The site on the target, an adenylyl-sulfate kinase from a candidate bacterial phylum, poses a mixed chemical problem. A strand offers backbone groups that need hydrogen-bond partners, while the neighbouring helix and loops set aliphatic side chains among charged and polar ones. A binder must cover the nonpolar surface without leaving those polar groups unsatisfied.

Target sequence: MHKKTVIWITGLPGTGKTTLAKKVFSLIRLKVPAVFIDGDAVRKMTGNDLGYSVKDRIKNAYRISRLCKLLSDQGLVVVCATVSLFKEIHTWNRRNMPGLFEVFIDTPAHILHQRDRKKLYTKSKAGKITDLVGIHQSYDVPRDPHLIISNSQEKKNLLKRAQLIVESLRL

The binder is a 116-residue nanobody (VHH) with this starting sequence: QVQLQESGGGLVQPGGSLRLSCAASGDTSSLAMVGWYRQSPGKQRELVATIEKDGSTIHVYSVKGRFTISRENAKNAWYLQMNSLKPEDTGVYYCHAVTYRNRDSWGQGTQVTVSS

The predicted pose of the binder on its target:
Amino acid sequence: MHKKTVIWITGLPGTGKTTLAKKVFSLIRLKVPAVFIDGDAVRKMTGNDLGYSVKDRIKNAYRISRLCKLLSDQGLVVVCATVSLFKEIHTWNRRNMPGLFEVFIDTPAHILHQRDRKKLYTKSKAGKITDLVGIHQSYDVPRDPHLIISNSQEKKNLLKRAQLIVESLRL
Amino acid sequence: QVQLQESGGGLVQPGGSLRLSCAASGDTSSLAMVGWYRQSPGKQRELVATIEKDGSTIHVYSVKGRFTISRENAKNAWYLQMNSLKPEDTGVYYCHAVTYRNRDSWGQGTQVTVSS
Repeated sequence: MHKKTVIWITGLPGTGKTTLAKKVFSLIRLKVPAVFIDGDAVRKMTGNDLGYSVKDRIKNAYRISRLCKLLSDQGLVVVCATVSLFKEIHTWNRRNMPGLFEVFIDTPAHILHQRDRKKLYTKSKAGKITDLVGIHQSYDVPRDPHLIISNSQEKKNLLKRAQLIVESLRL
Repeated sequence: QVQLQESGGGLVQPGGSLRLSCAASGDTSSLAMVGWYRQSPGKQRELVATIEKDGSTIHVYSVKGRFTISRENAKNAWYLQMNSLKPEDTGVYYCHAVTYRNRDSWGQGTQVTVSS
């Protein structure tokens, strides 16, 4: 029997977490029944009823976590890309998803500023965005992630990073 | 093919430091990642840290802030600086390299023992 597996790929906005998670998913689905979840997809699925305040981000993070548990309890391997950087979410995940495999993308702020994909950090400095996690809103670093990816600078080596994650799962 | 030779293991007290070295020879032109796995007594071999050609690193949380992986390009050598060593870090440490074409190589392993 496969372990009830949730691969939870998290990091600040702009870290490439969704791109990595999609590559991980593409490899896993060749081996076992799997689903891909990202935070924006969950917002759409629930009718876009939540904003981007800290309170709403926590509500959405719980929705993501509970959906991941619901699916993995039914035998699907879940690959999830999300910011959801809250201590209470990290704690809930560890307690409620015994097959959790947490990956934290720890990209230094100066690298994020250099990359500035989607112009998030430039718009924040110009006052055009006022709810960016890491600038306007605090966040919690996961306490006990299984893997930490540091200095992720590009989509270079994306396949190899994904392969290493899948290898670590031992499916 | 790539040949890997580890060195730098040994016996050290808790809180001590070791530096593992991995020298690569043979066809190293296609290496995508080089890193370290360890096998603790009674456990499966697990990733410790790896470094990509662009300097990005991947590591397990238990070594965050204590171990640093690095590369010396001119020497085709990779290093794992291990600080603040704990008894839980005891095991055989293997250098591992993988190419962009999914060929991999393992070193023979070097023993690290953290004990009073």

All structures and effects on binding described here are computed, and none is measured in a laboratory. Residues are numbered sequentially along each chain, not by an antibody scheme. Mutations always refer to the binder, and each variant is made from and compared with the running best.

At the start, the binder's CDR2 pairs with the target strand at Ile148 and Ser150, and its CDR1 rests against target Lys160. The framework also takes part, reaching target residues that include Arg143, Leu164, Glu167 and Arg170.

## Variant 1: S56R+N102R

S56R+N102R is predicted to weaken the interaction with the target severely. Beforehand, binder Ser56 in CDR2 hydrogen-bonds to the backbone of target Asn151, while binder Asn102 in CDR3 only grazes target Lys160 and Gln163. The variant cannot be placed reliably on the target. Two added positive charges may be unwelcome near target Lys160 and Arg161, but neither mutation can be blamed separately.

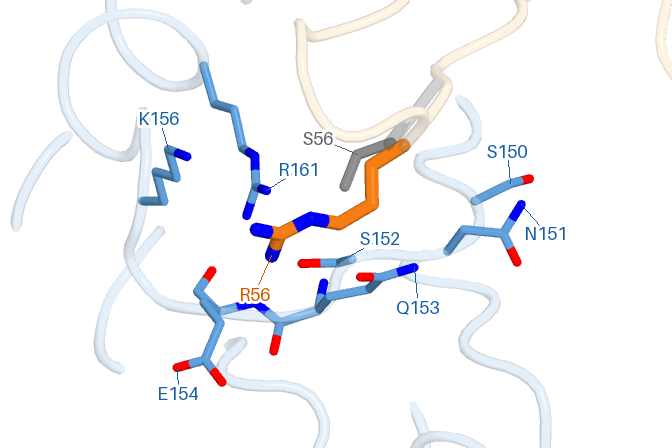
S56R laid onto the earlier design's pose near target Asn151, Ser152 and Arg161, with the old side chain gray, the new one orange and target residues blue. These views use one predicted model apiece and draw its polar contacts as dashes; some don't hold up in repeat predictions, and the text doesn't count them.

## Variant 2: I58N

Introduced into the running best, I58N produces a large loss in predicted binding. Binder Ile58, in CDR2, lies against target Ile149, Arg161 and Leu164, bridging strand and helix. With asparagine, no dependable arrangement of the complex emerges. A polar amide is probably a poor substitute for hydrocarbon on this largely nonpolar patch.

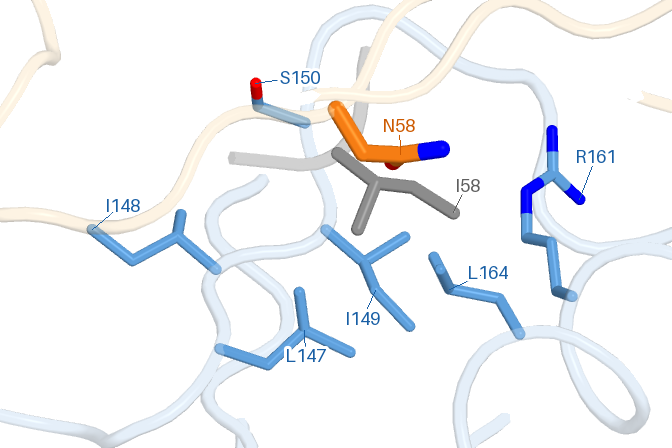
I58N with target Ile149, Arg161 and Leu164.

## Variant 3: I58F

The computed effect of I58F on binding is strongly unfavorable. Phenylalanine keeps the position hydrophobic, yet the binder's placement becomes uncertain. This suggests that the patch around target Ile149 and Leu164 selects for shape as well, suiting branched isoleucine better than a flat ring.

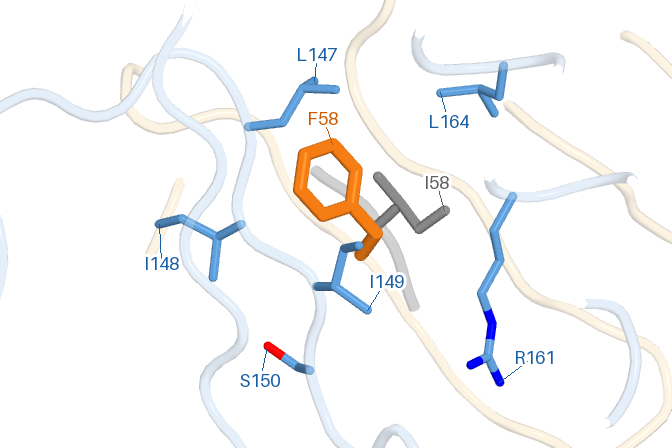
I58F laid onto the earlier design's pose, beside target Ile149, Arg161 and Leu164.

## Variant 4: M33K

If M33K is tested, it is expected to come out far behind the running best. Binder Met33, in CDR1, rests against target Lys160, and the lysine variant has no well-defined docking. Methionine can cover the hydrocarbon stem of a lysine without opposing its charge, whereas a second lysine plausibly repels it.

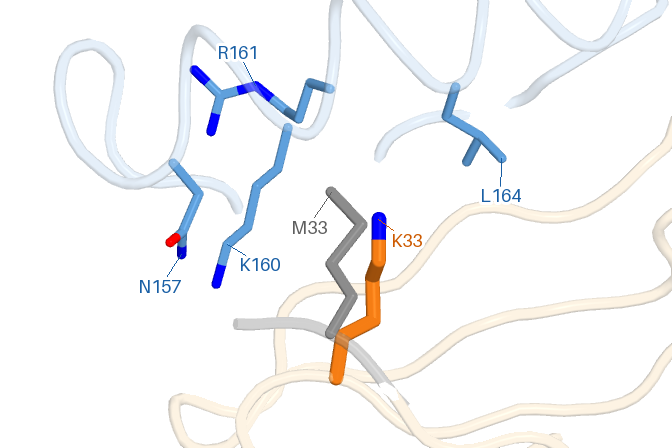
M33K with target Asn157, Lys160, Arg161 and Leu164.

## Variant 5: S56W

S56W weakens the modelled interaction with the target. The serine's hydrogen bond to the backbone of target Asn151 gives way to tryptophan packing against target Ile149, Asn151 and Arg161, and binder Ile58 loses its contact with that arginine. The added nonpolar contact apparently does not repay the lost bond and the disturbance to a neighbour.

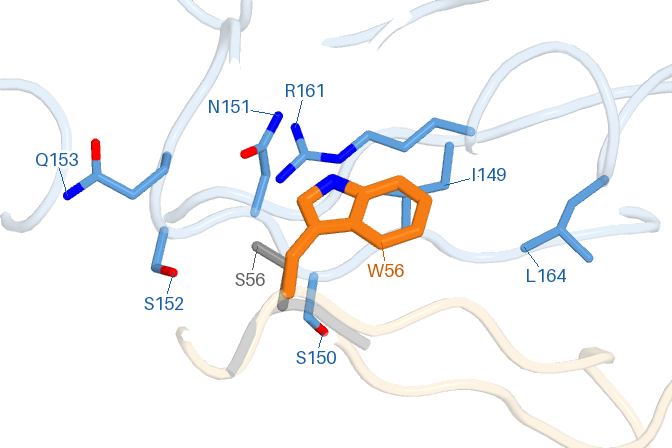
S56W with target Ile149, Asn151 and Arg161.

## Variant 6: E52N+I58M

Added to the running best, E52N+I58M produces a steep fall in predicted binding. Binder Glu52 originally touches target Asn157 and forms a salt bridge with target Arg161, which neutral asparagine cannot reproduce. Methionine meanwhile puts a flexible chain in place of the branched one that meets target Ile149 and Leu164. The resulting complex is too uncertain to interpret, and either mutation could be responsible.

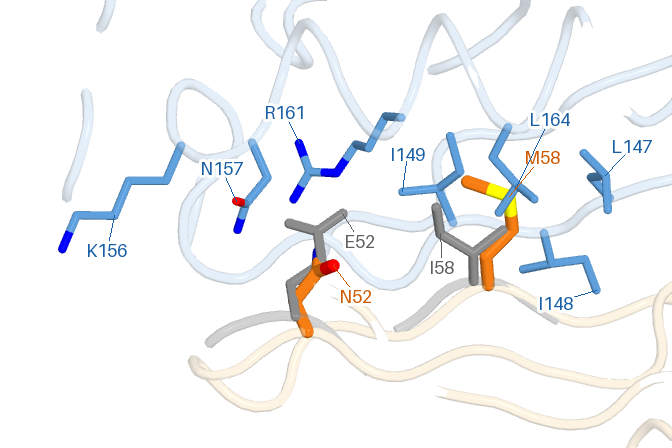
E52N+I58M with target Ile149, Asn157, Arg161 and Leu164.

## Variant 7: T57I

The predicted effect of T57I on binding is favorable, and this variant becomes the running best. Both threonine and isoleucine make a main-chain hydrogen bond with the backbone of target Ser150. The changes lie elsewhere: binder Asp54 gains a backbone hydrogen bond to target Ser152, binder Ser56 switches from the backbone of target Asn151 to that of Ser152, and binder Tyr37 loses its bond to target Glu167. Isoleucine favors an extended backbone and may support the strand pairing, although the contacts do not settle the cause.

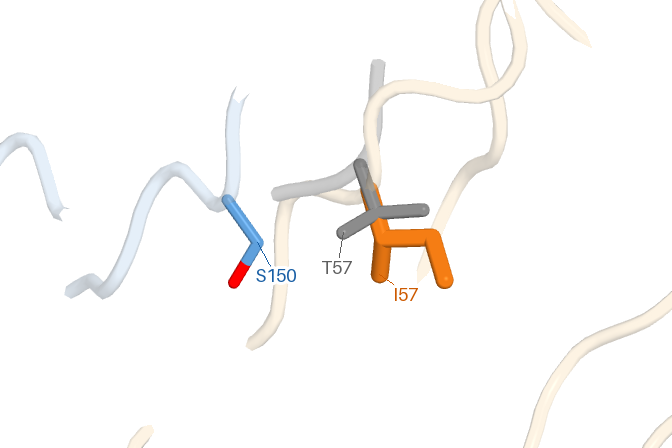
T57I with target Ser150.

## Variant 8: S56L

In a test, S56L would be expected to trail the running best by a wide margin. Binder Ser56 now touches target Asn151 and hydrogen-bonds to the backbone of target Ser152. Leucine instead lies against target Ile149, Ser152 and Arg161, and the bond from binder Asp54 to target Ser152 also disappears. As with tryptophan, exchanging a hydroxyl for packing seems a poor trade.

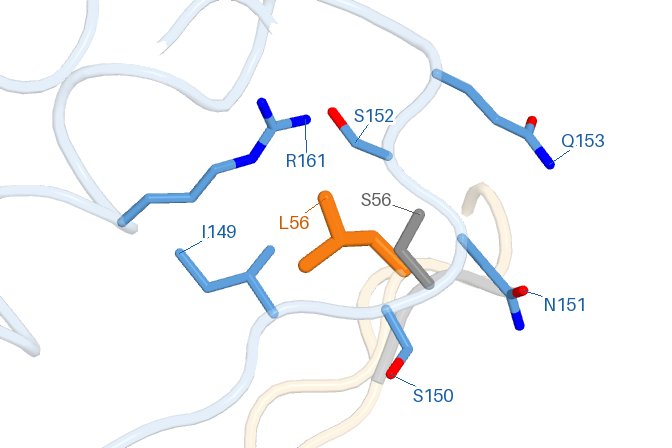
S56L with target Ile149, Asn151, Ser152 and Arg161.

## Variant 9: I58W

I58W is computed to weaken the interaction. Where isoleucine meets target Ile149 and Leu164, tryptophan also reaches target Leu147, Arg161 and Ile165. Binder Asp54 gains a salt bridge with target Arg161, and binder Gly55 a backbone hydrogen bond to target Asn151, but binder Asp54 and Ser56 lose their bonds to target Ser152. The ring may obtain its wider contact by shifting CDR2 out of a better arrangement.

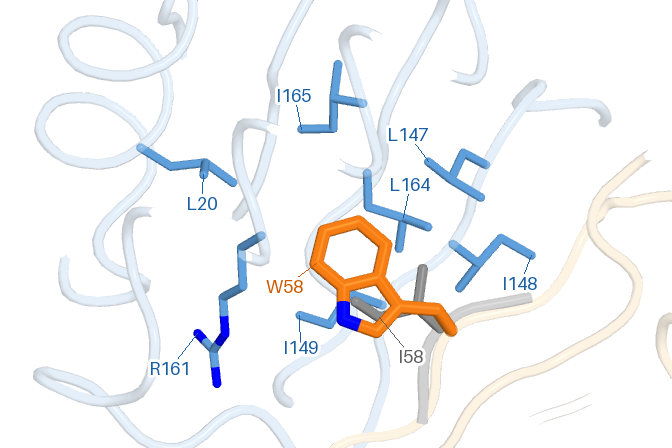
I58W with target Leu147, Ile149, Arg161, Leu164 and Ile165.

## Variant 10: M33D

Introduced into the running best, M33D produces a large loss in modelled binding. Binder Met33 here lies against target Lys160 and Arg161, so an acid might seem complementary, yet the variant finds no reliable position on the target. Since both charges fare badly, methionine's contribution is probably nonpolar contact along the stems of these basic residues.

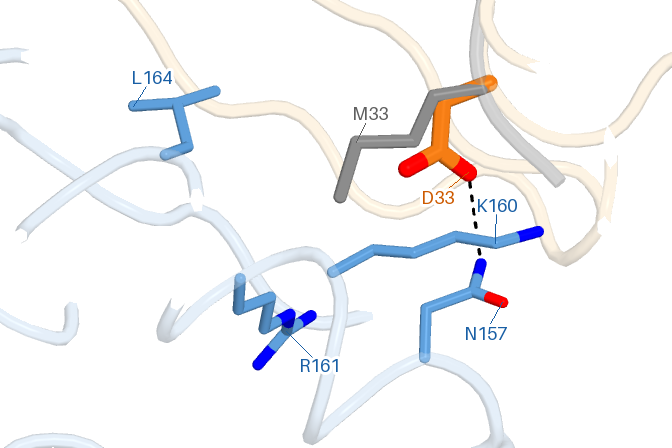
M33D with target Asn157, Lys160, Arg161 and Leu164.

## Variant 11: D54L

The computed effect of D54L on binding is essentially null, and the mutation is not carried forward. The backbone hydrogen bond from binder position 54 moves from target Ser152 to Glu154, against which the leucine also packs. Binder Tyr37 regains its bond to target Glu167, while binder Ser56 loses its bond to target Ser152. These gains and losses may roughly cancel.

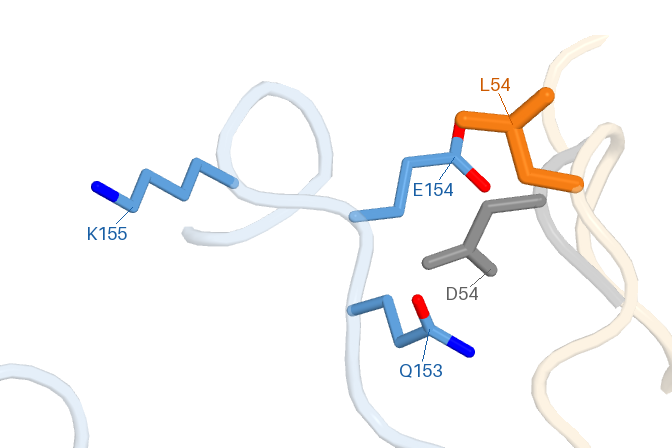
D54L with target Gln153, Glu154 and Lys155.

## Variant 12: S56Y+I57Y

If S56Y+I57Y is tested, it is predicted to fall far behind the running best. The original binder residues hydrogen-bond to the target backbone, Ser56 at target Ser152 and Ile57 at target Ser150. With two tyrosines, no trustworthy complex is obtained. Loss of the small serine would fit the earlier results at position 56, but the effect of I57Y is not isolated.

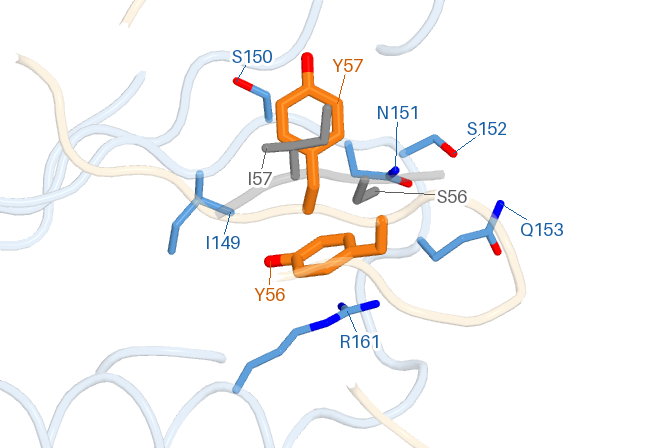
S56Y+I57Y with target Ser150, Asn151, Ser152 and Arg161.

## Variant 13: H59I+Y100D

H59I+Y100D is predicted to strengthen the interaction, and both mutations join T57I in the running best. Binder Ile59 keeps the backbone pairing with target Ile148, though not the histidine's packing against it. In CDR3, binder Tyr100 had rested on target Asn157, whereas Asp100 makes a backbone hydrogen bond to target Lys160. That lysine gains contact with binder Ala32 and loses a hydrogen bond from binder Asn102. Isoleucine may steady the strand and aspartate may suit the basic helix surface, but the credit cannot be divided.

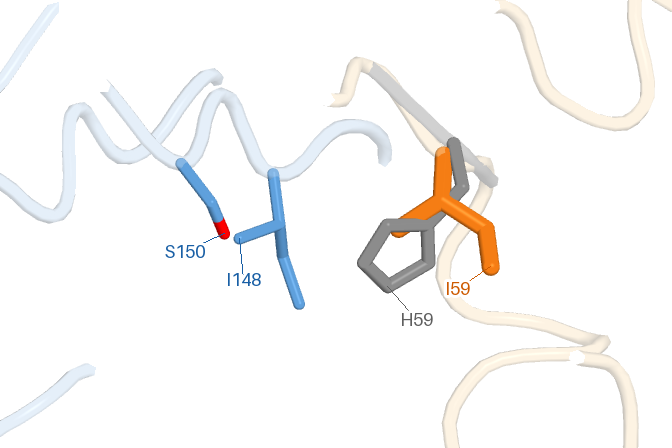
H59I with target Ile148 and Ser150.

## Variant 14: D54S

Placed in the running best, D54S produces a gain in predicted binding and is carried forward. The aspartate's backbone hydrogen bond to target Ser152 is lost, and serine only brushes target Gln153. However, binder Met33 now reaches target Asn157, binder Asn102 recovers its bond to target Lys160, and binder Ser56 returns from the backbone of target Ser152 to that of Asn151. The benefit seems indirect, perhaps because a small neutral residue lets the surrounding loops settle.

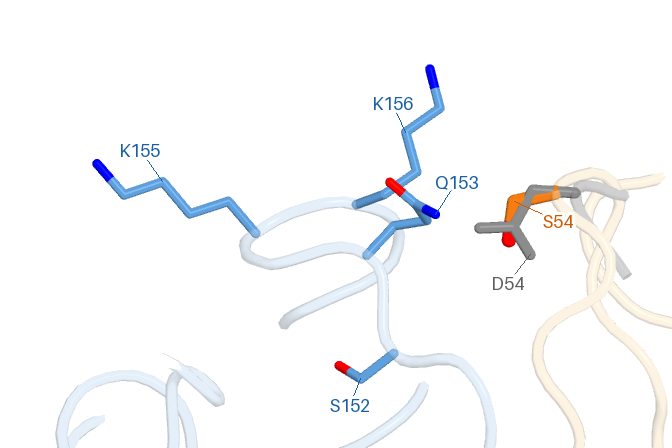
D54S with target Ser152, Gln153, Lys155 and Lys156.

## Variant 15: G55T+D100L

The modelled effect of G55T+D100L on binding is strongly unfavorable. Binder Thr55 hydrogen-bonds to target Asn151, which glycine scarcely contacts, but binder Leu100 gives up the backbone bond to target Lys160 and only skims target Asn157. Binder Glu52 and Ser54 gain packing against target Arg161 and Glu154, respectively, while binder Met33 loses target Asn157. The cost could lie in the loss of glycine's flexibility, of the acid near target Lys160, or both.

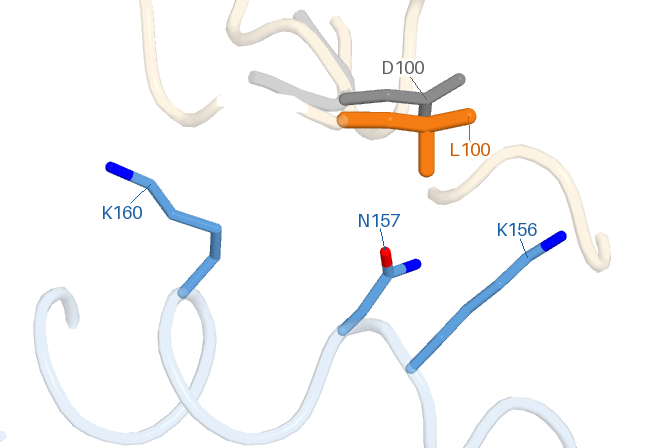
D100L with target Lys156, Asn157 and Lys160.

## Variant 16: K53R+I58N

If tested, K53R+I58N is expected to come out behind the running best. Binder Lys53 has no persistent target contact, whereas arginine brings its positive charge close to target Lys156. Binder Asn58 retains target Ile149 and Leu164 and hydrogen-bonds to the backbone of target Ser150, but lacks isoleucine's contact with target Leu147. Binder Met33 exchanges target Asn157 and Arg161 for Leu164, and binder Ser56 loses its bond to target Asn151. Charge repulsion and poorer nonpolar packing are both possible causes.

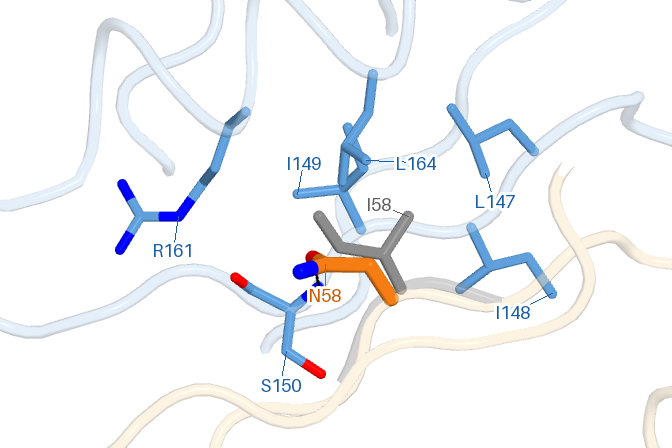
I58N with target Leu147, Ile149, Ser150 and Leu164.

## Variant 17: I58N

I58N alone is predicted to weaken the interaction with the target. Asparagine again meets target Ile149 and Leu164 but not Leu147, and the same changes recur at binder Met33 and Ser56, so K53R is not needed to produce a loss. The penalty is milder than in the starting design, possibly because the accumulated mutations help hold the binder in place.

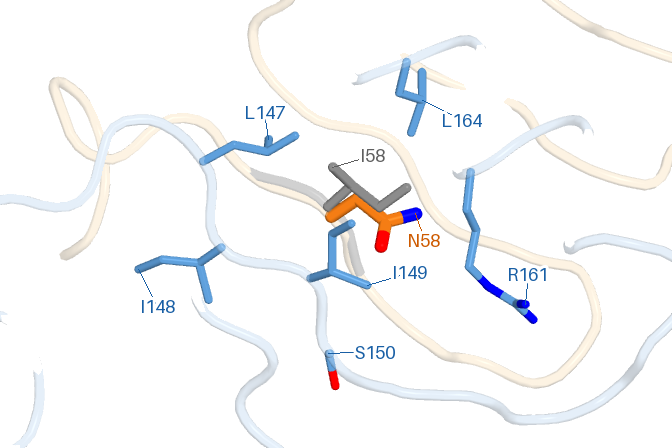
I58N with target Leu147, Ile149, Arg161 and Leu164.

## The resulting design and the target's preferences

The overall best is variant 14, which carries D54S+T57I+H59I+Y100D. Its predicted binding is far better than that of the starting design, and its interface is modelled with confidence.

Final sequence: QVQLQESGGGLVQPGGSLRLSCAASGDTSSLAMVGWYRQSPGKQRELVATIEKSGSIIIVYSVKGRFTISRENAKNAWYLQMNSLKPEDTGVYYCHAVTDRNRDSWGQGTQVTVSS

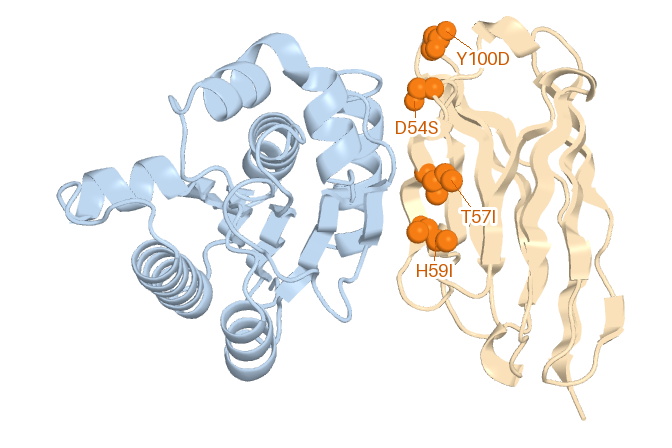
The whole final complex, with the target pale blue, the binder pale orange and the side chains that differ from the start as orange spheres.

The predictions favor a binder whose CDR2 pairs with the target strand, through the backbones of binder positions 57 and 59 opposite target Ser150 and Ile148. Isoleucine suits both, although its benefit is isolated only at 57. Between them, binder position 58 does best with branched, aliphatic isoleucine against target Leu147, Ile149 and Leu164. Binder position 56 favors a small hydroxyl that can reach the target backbone, and at binder position 54 serine improves on aspartate.

Along the target helix, the favored design sets uncharged binder Met33 against target Asn157, Lys160 and Arg161, and pairs binder Glu52 with that arginine. Binder Ala32, Val98, Asp100 and Asn102 surround target Lys160. Acids at binder positions 52 and 100 appear suitable, though neither is varied alone. The framework residues Tyr37, Gln44, Leu47, Tyr61 and Lys64 extend the binder's interface, but their preferences are untested.

The predictions disfavor either charge at binder position 33, bulky hydrophobic residues at 56, and an amide or aromatic ring at 58. More tentatively, they argue against new arginines near the target's basic residues. Broader contact is not in itself an advantage here, since the larger side chains that add packing at binder positions 56 and 58 also cost hydrogen bonds to the target loop and lower predicted binding.